The target was an NmrA-like family protein from Streptomyces, possibly a single domain of it, and the binder was a nanobody.

Target sequence: MLRPSSFAANSLGWAAAVRAGEPVPNLTGDGASGVIDPHDIAEVAVAALLDAGHGGRTYTLTGPEAISVPGQAAVLAAVLGRPVGTRDLTPDEARTFLRTVWGFDDTRADHALAGMRYVRDGGNALVTEDVPRVLGRPARSFRQWAEDHQGAFRAA

Starting nanobody: QVKLEESGGGSVQTGGSLRLTCAASGRTDSILLIGWFRQAPGKEREFVSGIVWSDGRTGYADSVKGRFTISRDNAKNTVDLQMNSLKPEDTAIYYCAALALTFEGGIYTLYAYWGQGTQVTVSS

Co-folded model of the target and the binder:
């Protein structure tokens, strides 16, 4: 069983705002997540399929550190060589954003807000050693992911 | 979304060869890995081979190592499974599957997508 934490790739939803020099919307306050690079998810999945020693185990997949949305913005700023700001949304603003920008109906918006509140309250700040234990190397950091994908955040 | 179509199945004699192709379409930039699975009558679906989309690393089940080769063609968005030295035990429906990050409503979610399957029959 693979249980990945928040995906580094979700920051691609900010690409238009970052290219425009606009603040990234922050729905989770200072809440941190053990943000994981999808590359590591794929490598663990292959290892689990090919090695009988992995059978029946549950893996909680995180990157090497718990990092908040403002923390991710700071990493993007360093990688891009320019400022990346954030704007904290109130719960009402977050609901409006989920409904109008992400197109969620009321039920999906309520579920997403509950999950975001869980992150805001520190519930997703877990960092595990499952990626390095399975792969024999450190988990890839958000900074490594951002360096690999910086093109998405730059003006064409 | 990701859509997968398998082709290349059929009947061969023991010792023969077949080449299966999995054609991926749609949000193919979201794919993390593609794998082949198979299911023989009365048995559970089992892993055959997989390839990591980003760097091309491959993996094989022990039962097919040395006989099967997985490869990809990024220009065509296809993954091929070359099956050599086929045995009657290789008779099964072969499925292509993709593990992908699907973007929906502003967030990414991890999904598995499956093709419809292609029959491979190996006769004595």
């Amino acid at each position: 069983m693979l249980r990945p934490s928040s995906f580094a790739a979700n920051s691609l939803g900010w690409a238009a705002a970052v290219r425009a020099g606009e603040p990234v919307p922050n729905l989770t306050g200072d809440g941190a997540s053990g943000v994981i690079d999808p590359h590591d998810i794929a490598e663990v999945a292959v290892a689990a399929l090919l090695d009988a020693g992995h059978g029946g185990r549950t893996y909680t997949l995180t990157g090497p550190e718990a990092i908040s949305v403002p923390g991710q913005a700071a990493v993007l700023a360093a990688v891009l060589g320019r400022p990346v700001g954030t704007r904290d949304l109130t719960p009402d603003e977050a609901r409006t954003f989920l409904r109008t920008v992400w197109g969620f109906d009321d039920t999906r918006a309520d579920h997403a807000l509950a999950g975001m509140r869980y992150v805001r309250d520190g519930g997703n700040a877990l960092v595990t050693e499952d990626v390095p234990r399975v792969l024999g190397r450190p988990a890839r950091s958000f900074r490594q992911w951002a360096e690999d994908h910086q093109g998405a955040f730059r003006a064409a | 979304q990701v859509k997968l179509e398998e082709s290349g199945g059929g009947s061969v004699q023991t010792g023969g060869s077949l080449r299966l192709t999995c054609a991926a379409s749609g949000r193919t930039d979201s794919i993390l890995l593609i794998g082949w699975f198979r299911q023989a009558p009365g048995k559970e679906r089992e892993f055959v081979s997989g390839i990591v989309w980003s760097d091309g690393r491959t993996g094989y089940a022990d039962s097919v190592k040395g006989r099967f080769t997985i490869s990809r063609d990024n220009a065509k968005n296809t993954v091929d499974l070359q099956m050599n030295s086929l045995k009657p035990e290789d008779t099964a429906i072969y499925y292509c599957a993709a593990l992908a990050l699907t973007f929906e409503g502003g967030i990414y979610t991890l999904y598995a997508y499956w093709g419809q399957g292609t029959q491979v029959t190996v006769s004595s």

The site was largely helical and nonpolar. The nanobody's CDR1, CDR2 and framework met a helical stretch of the target from Pro38 to Leu50, including the polar His39 and acidic Glu43, while CDR3 reached target residues Phe7, Ala9, Asn10, Leu12, Trp102 and Phe104. Numbering is sequential along each chain, with no antibody scheme applied. All structures and binding changes here were computed, and none was measured in a lab.

The first design, L32W, replaced a CDR1 leucine resting on the target's Pro38. Introduced into the binder, it compromised the predicted affinity. No reliable binding mode emerged, so I can only infer that the indole was too bulky for that spot.

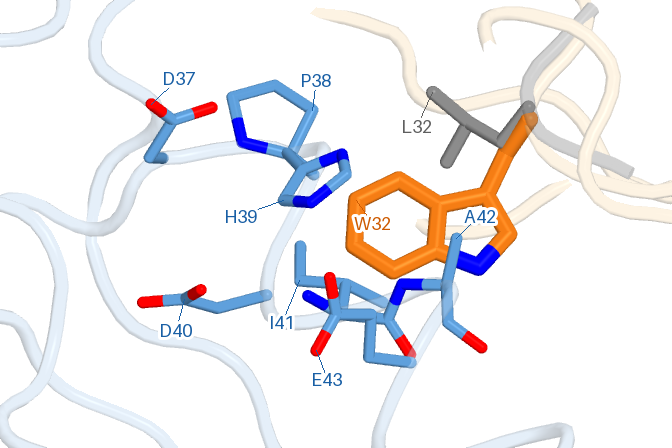
L32W laid onto the earlier pose near target Pro38 and Ala42, with the old side chain gray, the new one orange and target residues blue. Here and below, any dashes link polar atoms that lie close in one sampled model; the text counts only contacts that most of the models share.

I107M changed a CDR3 isoleucine lying against target Trp102 and Phe104. The predicted outcome, compared with the running best, was a wash, and the replacement was not kept. Methionine held Trp102 but lost Phe104, suggesting that a flexible hydrophobic chain sufficed and the Phe104 contact was dispensable.

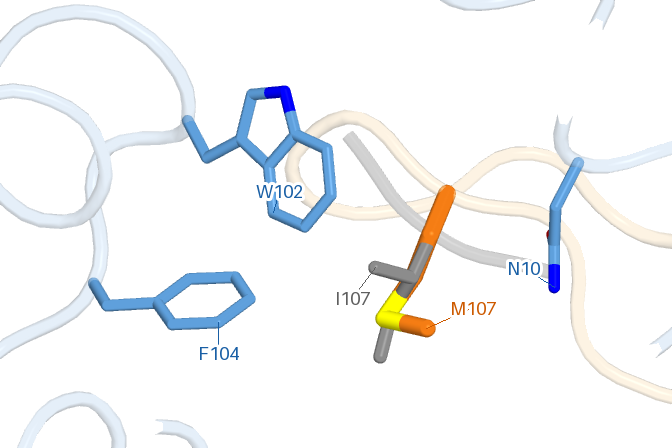
I107M with target Asn10, Trp102 and Phe104.

Y108F/L110Y altered two CDR3 residues. Tyr108 had touched target Ala9, Asn10 and Leu12, with a backbone hydrogen bond to Asn10, and Leu110 had touched Phe7. Taken together, the replacements appeared to disfavor binding in the model. The pose was uncertain, and either the missing hydroxyl or the added ring could have been responsible.

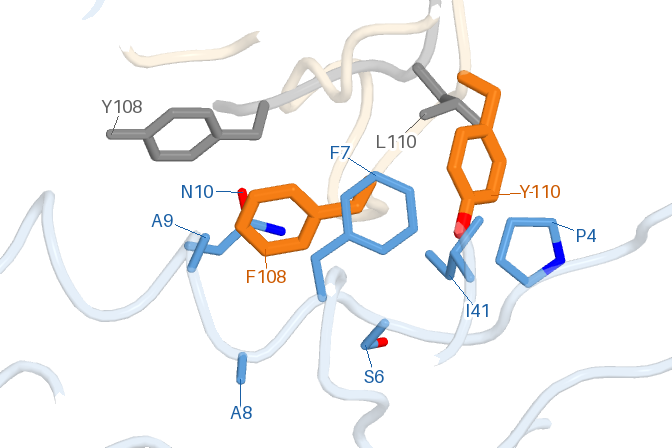
Y108F/L110Y laid onto the earlier pose near target Phe7, Ala9, Asn10 and Ile41.

D55T/I107L combined a replacement at CDR2's Asp55, which sat near the like charge of target Glu43, with another at Ile107, beside Trp102 and Phe104. Bottom line: improved predicted binding, and a new running best. Thr55 leaned on target His39, while Leu107 touched Asn10 and Trp102. Relief of charge repulsion is a plausible reason, though neither replacement was tested alone.

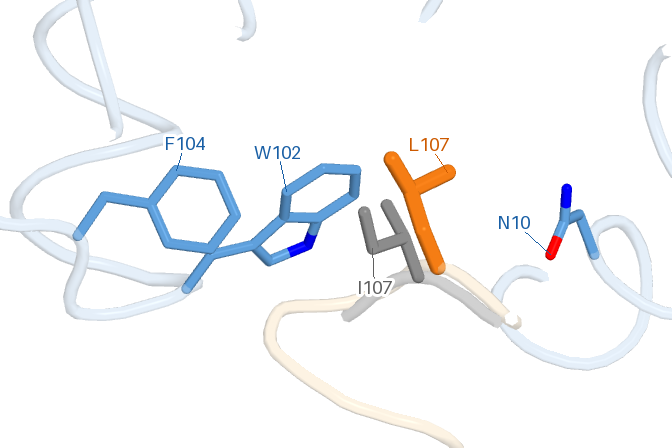
I107L with target Asn10, Trp102 and Phe104.

L110W enlarged a leucine that now bridged target Phe7 and Ile41. The variant's predicted affinity, set against the running best, came out behind. Tryptophan kept Phe7 but lost Ile41, so a broad, flat ring probably fitted between them less well than leucine.

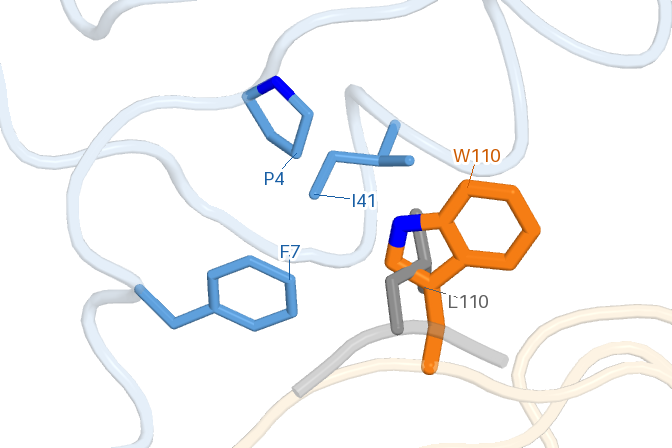
L110W with target Pro4, Phe7 and Ile41.

L101I/L110I swapped two CDR3 leucines for their isomer. Both had touched target Phe7, with Leu101 also reaching Pro38 and Leu110 reaching Ile41. In the binder, the pair lowered the computed affinity, and no dependable pose resulted. Isoleucine is similarly hydrophobic but branches nearer the backbone, so shape may have mattered at one or both positions.

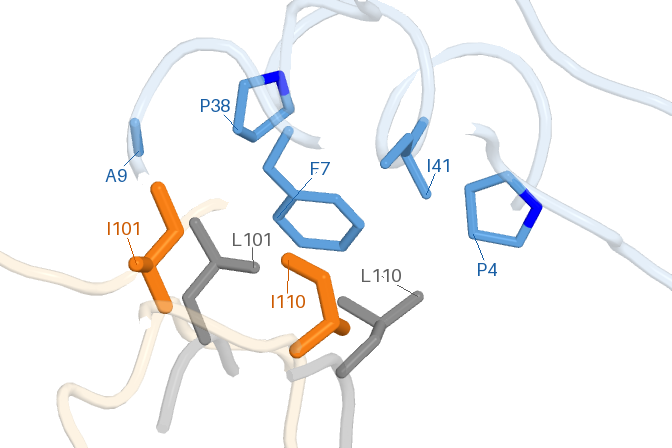
L101I/L110I with target Phe7, Pro38 and Ile41.

V52Y replaced a CDR2 valine that lay against target Glu43 in the running best. The predicted outcome was a large loss. The complex could not be placed with confidence, perhaps because a long, rigid ring had no room against the helix.

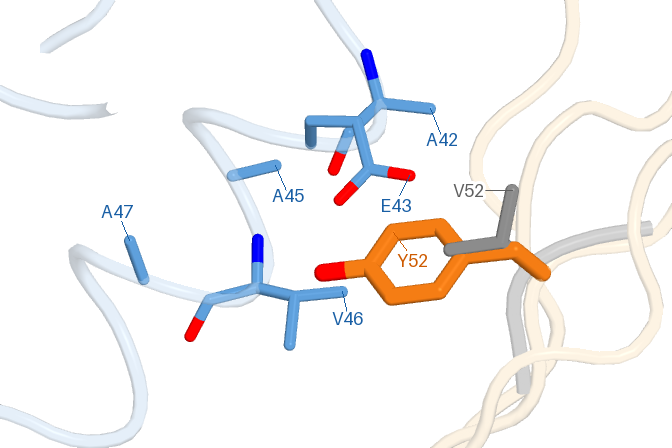
V52Y laid onto the earlier pose near target Ala42, Glu43 and Val46.

L32F/L110D changed the leucine on target Pro38 and the one spanning Phe7 and Ile41. As a pair, they appeared to disfavor modelled binding strongly, leaving no trustworthy pose. Burying a carboxylate against nonpolar residues is usually costly, but the ring at position 32 may have contributed too.

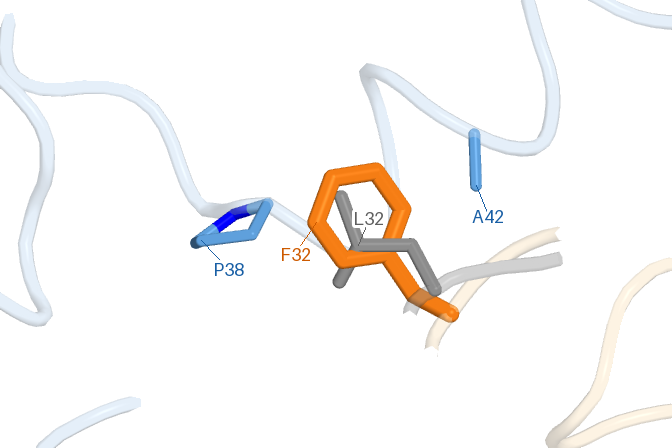
L32F with target Pro38 and Ala42.

V52L/R57K involved two CDR2 residues facing target Glu43, the valine touching it and the arginine forming a salt bridge. The verdict was improved predicted binding, and this became the running best. Leu52 reached Ala42 as well as Glu43, and Lys57 preserved the salt bridge. A modestly longer aliphatic chain may have filled the space better, although lysine's share cannot be separated out.

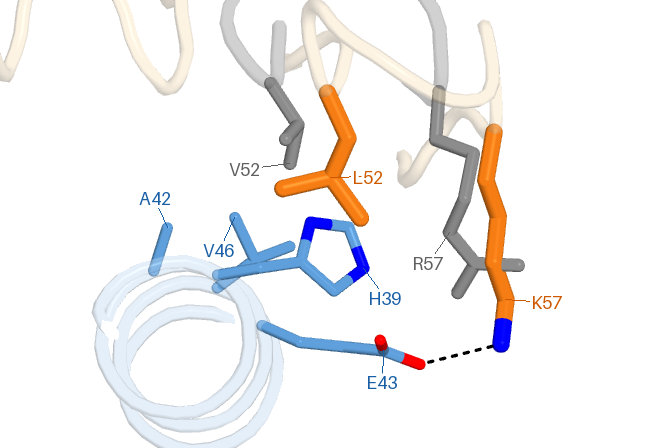
V52L/R57K with target His39, Ala42, Glu43 and Val46.

L33Y replaced a CDR1 leucine seated on target Ala42 and Val46. Its computed affinity came out far behind the running best, without a credible pose. Small side chains let a helix approach its partner closely, and tyrosine probably obstructed that fit.

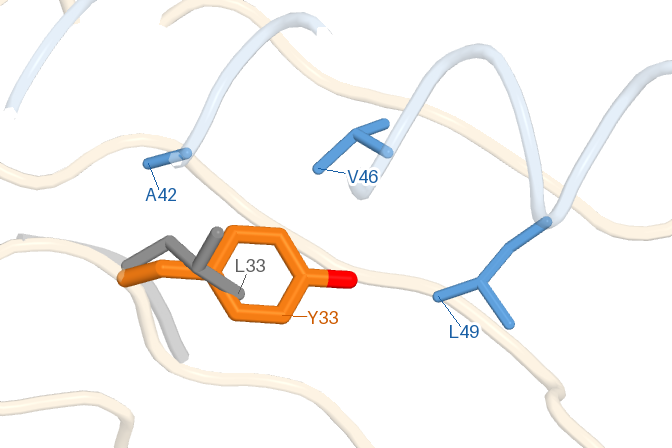
L33Y with target Ala42, Val46 and Leu49.

G105R/Y108R put two arginines into CDR3. Gly105 had only grazed target Trp102, Phe104 and Arg108, while the binder's Tyr108 touched Ala9 and Leu12 and made its backbone hydrogen bond to Asn10. Once introduced, the pair weakened the predicted affinity. The new Arg105 pressed against the target's Arg108, positive against positive. The binder's own Arg108 kept Ala9 and the hydrogen bond but lost Leu12, and Leu107 lost Asn10. Repulsion and poorer packing were both plausible causes.

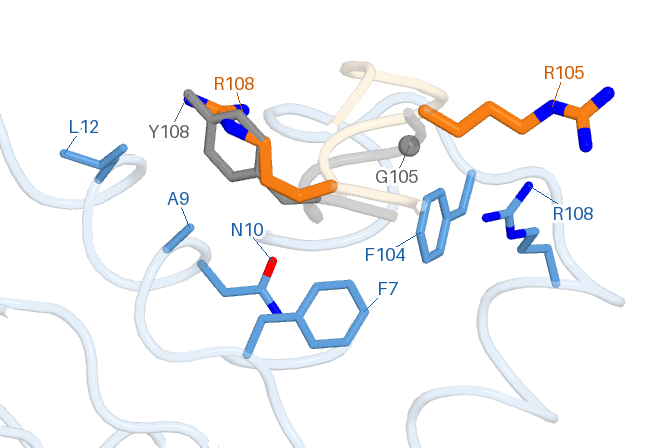
G105R/Y108R with target Ala9, Asn10, Leu12 and Arg108.

L32F/Y108N revisited the leucine on target Pro38 and the tyrosine at Ala9, Asn10 and Leu12. Relative to the running best, the modelled result was a heavy loss. The nanobody adopted a different pose, with Phe32 on target Phe7, Pro38 and Ile41, and Asn108 on Pro4. Phenylalanine's wider contacts thus belonged to another arrangement, and either replacement might have dislodged the original one.

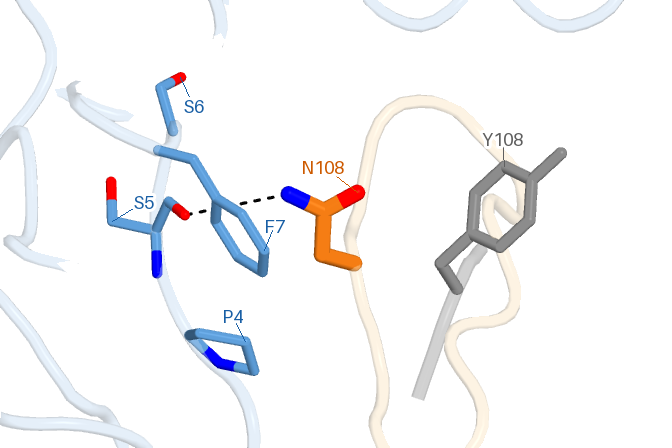
Y108N near target Pro4 and Phe7, with the old binder laid onto the new pose.

L101E put an acid in place of the leucine touching target Phe7 and Pro38. Taken on its own, it appeared to disfavor binding sharply in the prediction. No convincing pose formed, most likely because that nonpolar patch could not compensate glutamate for losing its water.

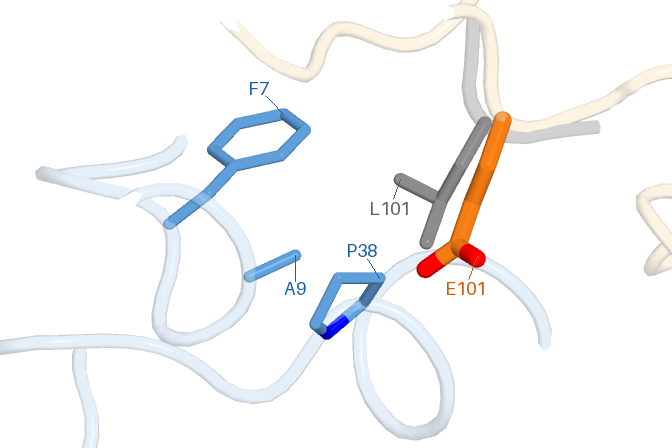
L101E with target Phe7, Ala9 and Pro38.

F103L changed a CDR3 phenylalanine that had no consistent contact with the target. Bottom line: improved predicted binding, so it joined the running best. Leu103 made no lasting contact either, but Tyr108 gained packing against target Phe7 and Asn10 while losing Leu12, and Leu107 lost Asn10. The loop may have settled differently, though the contacts do not clearly explain the gain.

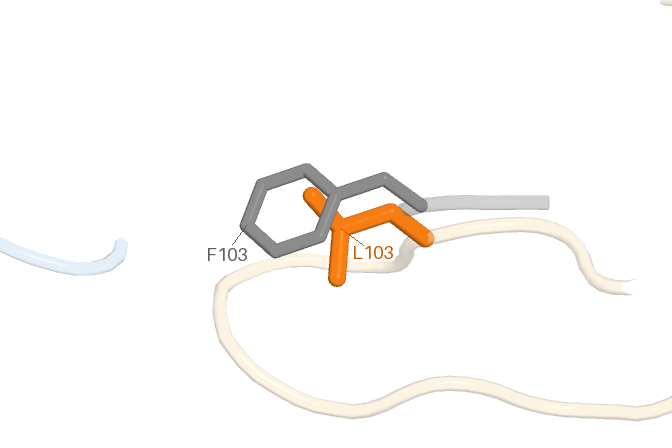
F103L, with no target residue close enough to be drawn.

L52E/L107D put acids in place of the leucine on target Ala42 and Glu43 and the leucine on Trp102. The variant's expected affinity fell far behind the running best. Glu52 sat against the like charge of Glu43, while Asp107 left Trp102 and merely brushed Asn10. Repulsion and lost hydrophobic contact could each have hurt.

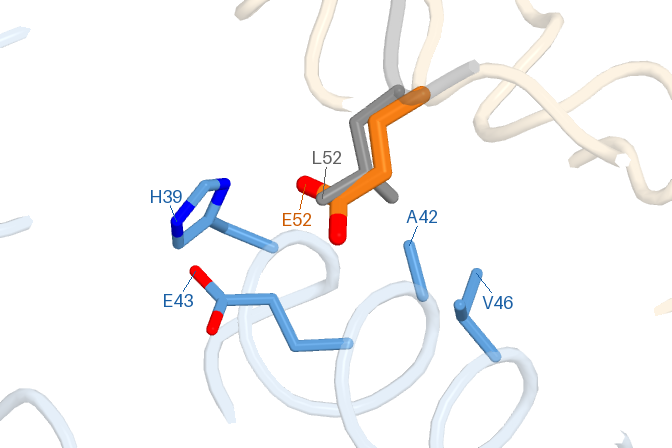
L52E with target His39, Ala42, Glu43 and Val46.

The overall best design carried V52L/D55T/R57K/F103L/I107L. Its predicted binding was far better than that of the start, with moderate confidence in the modelled interface.

Final nanobody: QVKLEESGGGSVQTGGSLRLTCAASGRTDSILLIGWFRQAPGKEREFVSGILWSTGKTGYADSVKGRFTISRDNAKNTVDLQMNSLKPEDTAIYYCAALALTLEGGLYTLYAYWGQGTQVTVSS

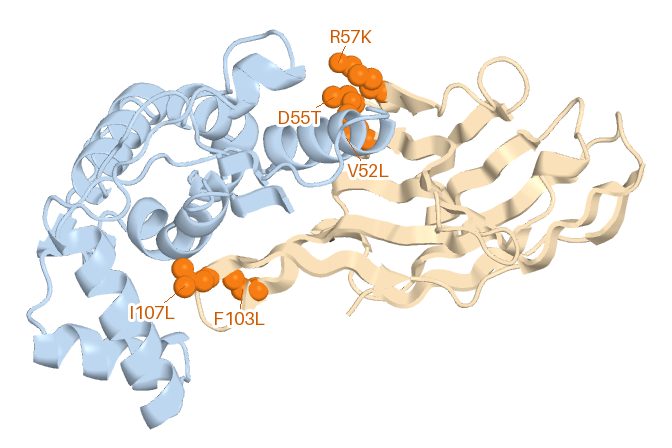
The whole final complex, with the target pale blue, the binder pale orange and side chains that differ from the start as orange spheres.

For this target, the predictions favor a mostly hydrophobic surface built from medium-sized side chains. In the binder, that means Leu32 on Pro38, Leu33 on Ala42, Leu52 on Ala42 and Glu43, Leu101 and Leu110 on Phe7, and leucine or a similar chain at 107 on Trp102. Framework residues Phe37 and Phe47 cover the target's Leu49, with Phe47 also reaching Leu50. Tyrosine looks best kept at 108, with its backbone hydrogen bond to Asn10, although it was never replaced alone. Leucine is preferred to phenylalanine at 103, apparently for indirect reasons.

On the polar side, the predictions favor keeping the binder's Ser54 hydrogen-bonded to His39, with a neutral residue at 55 and a basic one at 57, though neither Thr55 nor Lys57 showed a steady contact in the final model. They argue against large rings at 32, 33, 52 and 110, and against an acid at 101. With less certainty, because the replacements came in pairs, they also discourage isoleucine at 101 and 110, acids at 107 and 110 or facing the target's Glu43, and positive charge beside its Arg108.